# Fitting a minibinder to a Streptomycetaceae flavoprotein

A phenylalanine sits beside a leucine on one of the target's helices, forming a greasy patch with charged and polar residues around it. The target is a flavoprotein domain-containing protein from Streptomycetaceae, and the design facing that patch is an 80-residue minibinder. Every structure and outcome here is a model prediction, not an experimental result.

Target sequence: MSERPVVHLVGCGSRPTGDLPAFAAELRDAGWVPYVVPTPVGGLFLDVGRAEAASGQGVHGAFDPDDPVGLPQADAVVVAPATYNTVVKLAAGIADTLALSVTADAIGGGAPVVVVPWTNSRLAGHPVFAPAVETLRAWGVRVVAADQAGPFPWAAVREALEEARGALVSGSPRP

Starting binder: GEEEEREFSLRFLRNALEVLKSGKGFLEFVEGIENDVLEDIFDDPEAVEAVEALRANLDDAEAKARLRAAMEAKYEKLQQ

At the start, the binder's F8, F12, F29, I33 and V37 gather around that pair, target L44 and F45. Binder N15 hydrogen-bonds to the backbone of target L44, and binder E5 forms a salt bridge with target R15. Each variant is built on the best design so far, the current lead, and compared with it.

## R11F/I33R/E34K

When it comes to R11F/I33R/E34K, predicted binding gets much worse. In the starting binder, R11 on helix 1 lies against target L46 and D47. In the loop after helix 2, I33 touches target F45 and E34 hydrogen-bonds to target T119.

The variant cannot be placed reliably on the target, so its contacts are unknown. Positive charge in the loop may suit this partly greasy surface poorly, but this variant cannot separate the mutations.

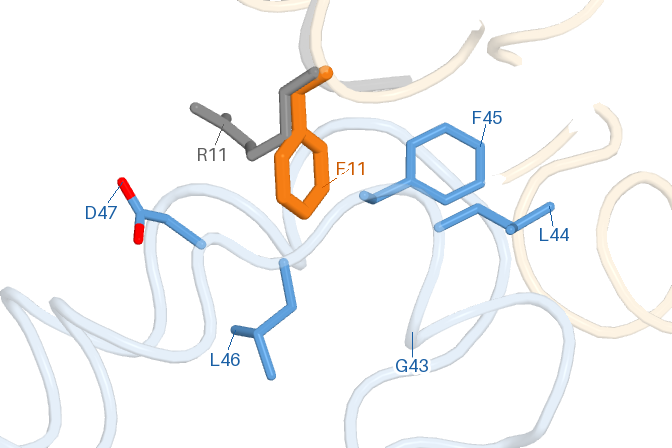
R11F overlaid on the earlier pose near target L44, F45, L46 and D47, with the old side chain gray, the new one orange and target residues blue. Throughout, dashed lines are the polar contacts of just the one model drawn; the text counts only contacts that most of the models share.

## V19P/E34S/D36E

With V19P/E34S/D36E, the binder is expected to grip the target far less well. Serine at loop position 34 loses the contacts with target T119 and L123. On helix 3, E36 still touches target N120 but lacks the hydrogen bond that D36 made. Binder V19 only grazed target L44, so any harm from proline more likely comes from disturbing helix 1.

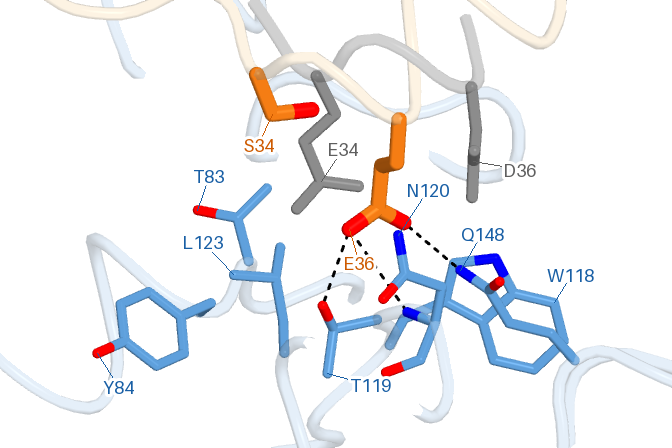
D36E and E34S with target T83, T119, N120 and L123.

## E28L/G32T/D40Y

According to the prediction, E28L/G32T/D40Y makes the binder much worse at holding the target. On the lead's helix 2, E28 rests on target P40 and G32 brushes target V41, while D40 on helix 3 just reaches target R15. No dependable bound structure emerges for the variant. Lost negative charge and added bulk are both possible causes.

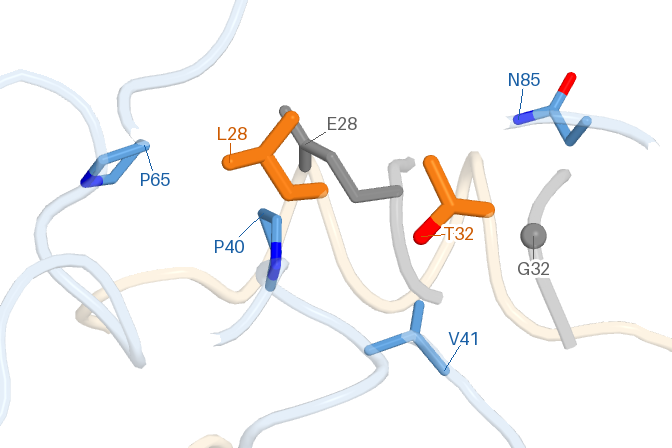
E28L and G32T near target P40, V41 and N85.

## F8E/F12A/V37P

Consider F8E/F12A/V37P. Relative to the current lead, computed affinity is sharply lowered. F8 and F12 on the binder's helix 1 and V37 on helix 3 all touch target F45, and without them the model finds no convincing way to dock. Removing both aromatic rings probably strips much of the cover from the hydrophobic patch, and proline may also distort helix 3.

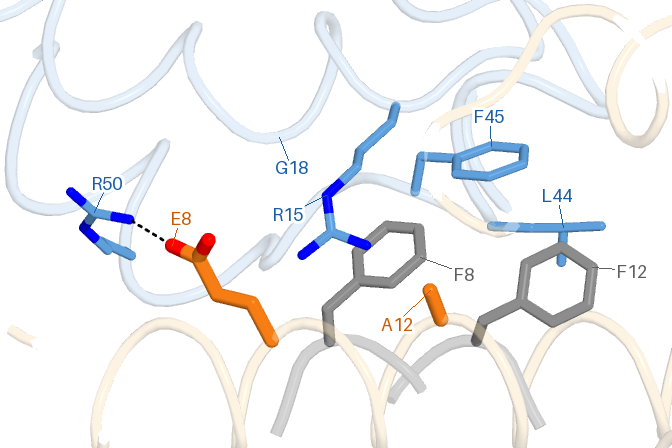
F8E and F12A with target R15, L44 and F45.

## F12Y/N15D/F29W

F12Y/N15D/F29W appears highly detrimental to modelled binding. F12 and N15 on the binder's helix 1 and F29 on helix 2 converge on target L44. The mutations look conservative, yet together they leave the binding mode uncertain. A hydroxyl, a charge and a larger ring may be more than the space around one leucine can accept.

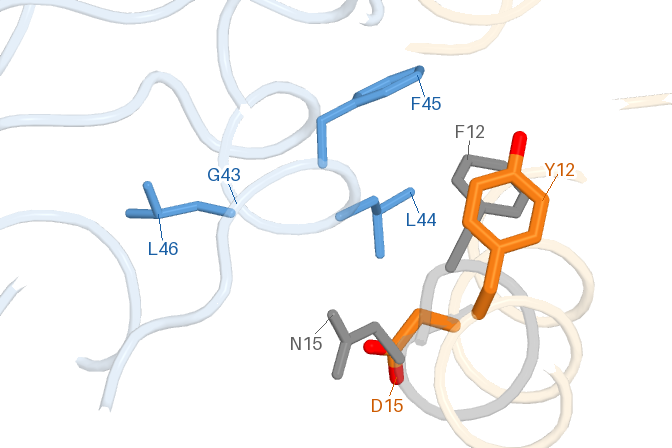
N15D and F12Y beside target G43, L44, F45 and L46.

## I33R

Swap in I33R and the design ends up a far weaker binder in the prediction. The loop isoleucine lay against target F45, and with arginine there is no trustworthy pose. Placing a charge against a nonpolar surface means shedding water at a cost, which is a plausible explanation.

This mutation alone could account for the R11F/I33R/E34K result, though that does not clear the other two. The starting design remains the lead.

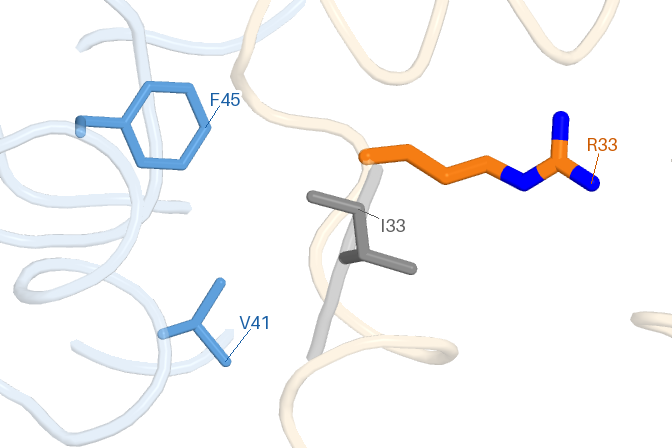
I33R overlaid on the earlier pose, next to target V41 and F45.

## S9D

Now, when it comes to S9D, predicted binding gets much better. Serine at this helix 1 position had no lasting contact with the target, whereas aspartate forms a salt bridge with target R15, joining binder E5. Giving that arginine another acidic partner is the likely source of the gain.

Other contacts adjust too. Binder E5 now also packs against target R15, binder F8 reaches target D19, and binder I33 shifts from target F45 to V41. The S9D variant becomes the current lead.

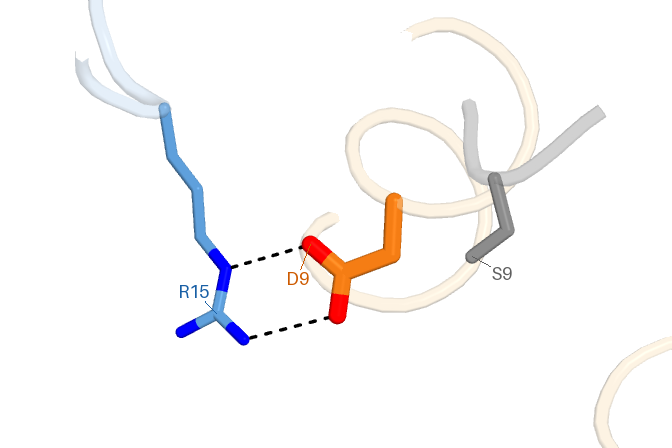
S9D and target R15.

## A16K/F29P/D36Y

With A16K/F29P/D36Y, the modelled grip on the target is far weaker. In the lead, A16 on helix 1 skims target L44, F29 on helix 2 presses against it, and D36 on helix 3 meets target N120 and L123. The variant's placement is unresolved. Proline removes an aromatic contact and may bend helix 2, while lysine brings charge near the leucine, but neither effect is isolated.

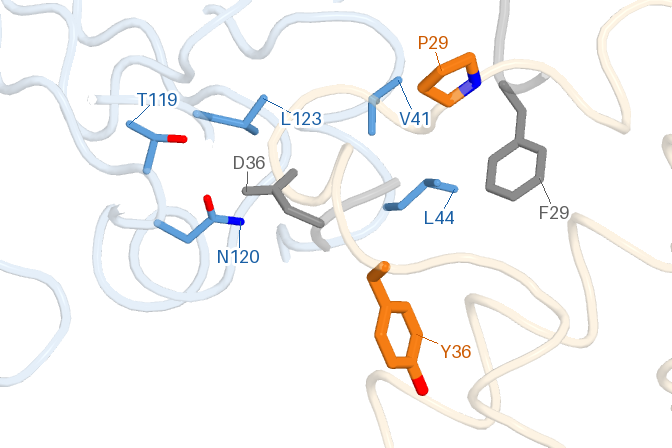
D36Y and F29P with target V41, L44, N120 and L123.

## E5L

According to the prediction, E5L leaves the binder about as good at holding the target as before. Leucine, early in helix 1, gives up the salt bridge to target R15 but still lies against it. With binder D9 already pairing with that arginine, a charge at position 5 may be dispensable. The mutation is not carried forward.

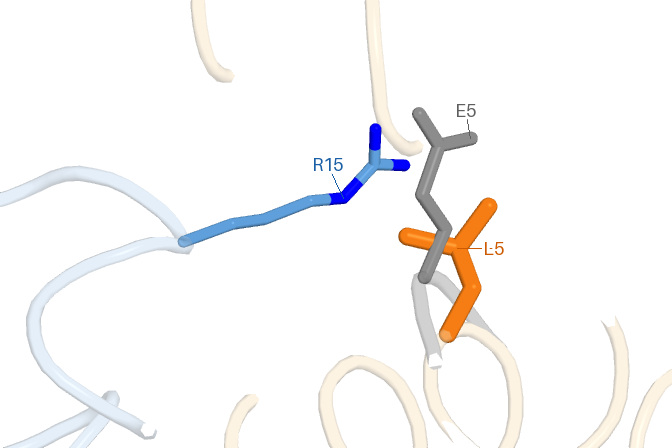
E5L beside target R15.

## R11Y/A16S/G32L

Consider R11Y/A16S/G32L. Expected affinity falls far below that of the current lead. On helix 1, Y11 trades arginine's salt bridge to target D47 for a hydrogen bond and loses the packing against target F45 and L46. S16, like alanine, hardly meets target L44. On helix 2, L32 gains contact with target V41 and F45, while binder I33 loses target V41 and binder E34 loses a hydrogen bond to target T83.

Binder F8 also gains contact with target F45, and binder N15 adds hydrogen bonds to the target backbone. These mixed changes do not readily explain so large a drop.

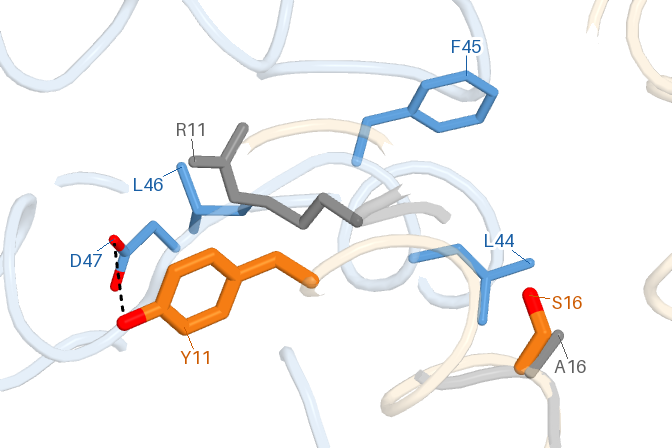
R11Y and A16S near target L44, F45, L46 and D47.

## N15I

N15I appears severely detrimental to predicted binding. This helix 1 asparagine both touches target L44 and hydrogen-bonds to its backbone. Isoleucine's side chain cannot make that bond, and the model no longer settles on a complex. Even beside a greasy residue, a polar side chain may be what holds a helix in register.

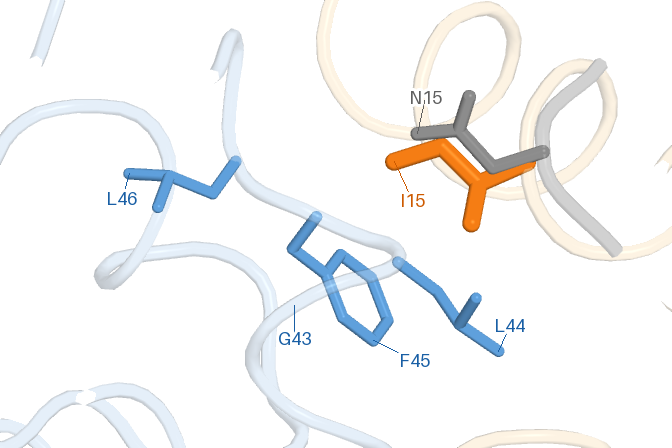
N15I overlaid on the earlier pose, with target G43, L44, F45 and L46.

## E5D/F8H/D36A

Swap in E5D/F8H/D36A and the design ends up a stronger binder, as computed. On helix 1, the shorter D5 keeps the salt bridge to target R15. H8 preserves phenylalanine's packing against target R15 and G18, and turns simple contact with target D19 into a hydrogen bond. On helix 3, A36 largely withdraws from target N120 and L123.

Elsewhere, binder E34 exchanges its hydrogen bond to target T83 for one to the backbone of target Y84, and binder R11 loses its salt bridge to target D47. Histidine plausibly suits this charged corner, but the credit belongs to the set. All three mutations join S9D in the current lead.

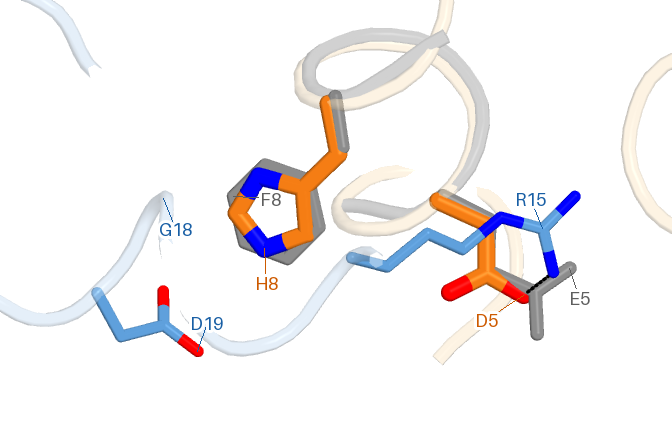
F8H and E5D with target R15, G18 and D19.

## N15E/A36P/E39Q

When it comes to N15E/A36P/E39Q, modelled binding gets much worse. The variant replaces the helix 1 asparagine bonded to target L44, puts proline at a marginal contact in helix 3, and neutralizes nearby E39, which formed a salt bridge with target R122. No reliable complex results. Given N15I, losing the asparagine is a reasonable suspect, although the other mutations may contribute.

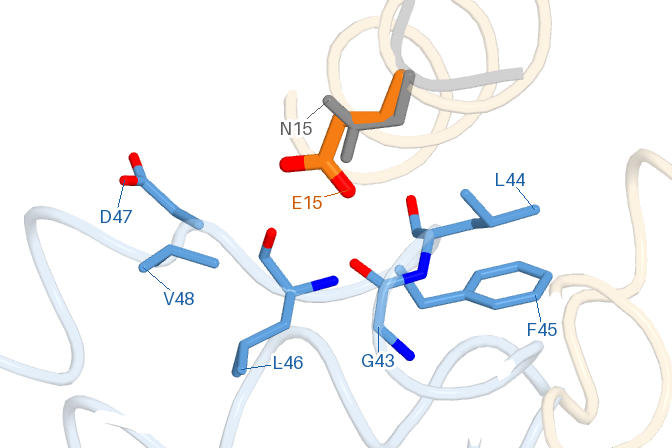
N15E overlaid on the earlier pose, along target G43 through V48.

## G25Y

With G25Y, the binder is predicted to grip the target less well. This loop glycine only grazed target F63. Tyrosine packs against that ring, but binder E28 loses its contact with target P40. Glycine allows backbone shapes that other residues resist, so the new contact may come at the price of a strained loop. The lead is unchanged.

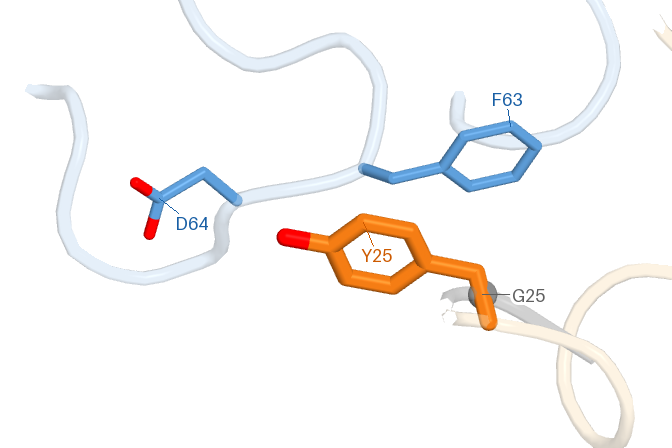
G25Y near target F63 and D64.

## F12K

According to the prediction, F12K makes the binder far worse at holding the target. The helix 1 phenylalanine covered both target L44 and F45, and the lysine variant has no credible docked arrangement. A flexible, charged side chain is probably a poor substitute for a ring in the middle of this patch.

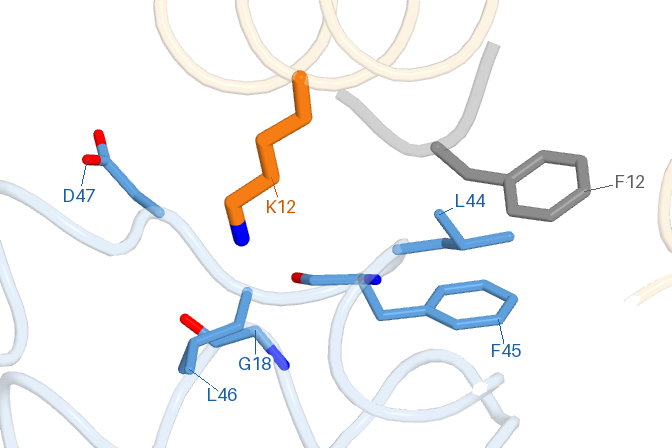
F12K overlaid on the earlier pose, with target G18, L44, F45 and L46.

## The final design

The best design overall is E5D/F8H/S9D/D36A, which is predicted to bind far better than the start and has a confidently modelled interface.

Final binder: GEEEDREHDLRFLRNALEVLKSGKGFLEFVEGIENAVLEDIFDDPEAVEAVEALRANLDDAEAKARLRAAMEAKYEKLQQ

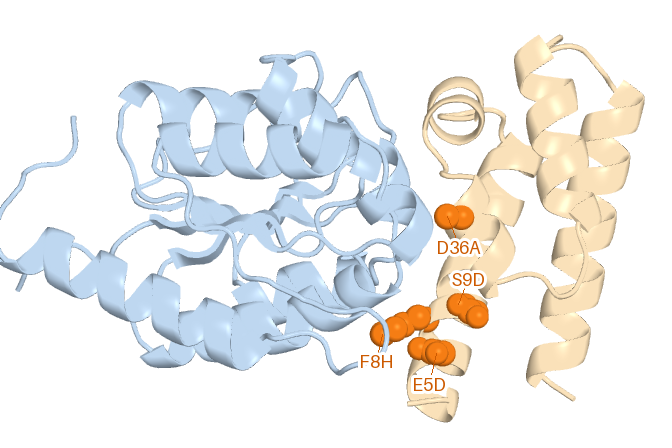
The whole final complex, with the target pale blue, the binder pale orange and side chains that differ from the start as orange spheres.

## What this target wants

The predictions favor hydrophobic cover for target V41, L44 and F45, supplied by binder F12, F29, I33, V37 and I41. Single mutations give the clearest support for phenylalanine at 12 and a nonpolar residue at 33. Beside them, the models favor asparagine at 15, bonded to the backbone of target L44.

Around target R15 and D19, they favor aspartate at binder position 9. Position 5 then tolerates an acid or leucine, and histidine at 8 does well in combination with D5 and A36. Binder R11 against target L46 and D47, E34 against target Y84 and N85, and E39 paired with target R122 line the rim, though none is tested alone.

The predictions argue against positive charge at binder positions 12 and 33, replacing N15, and tyrosine at 25. Every variant with a new proline in a helix also fares badly, although always alongside other mutations.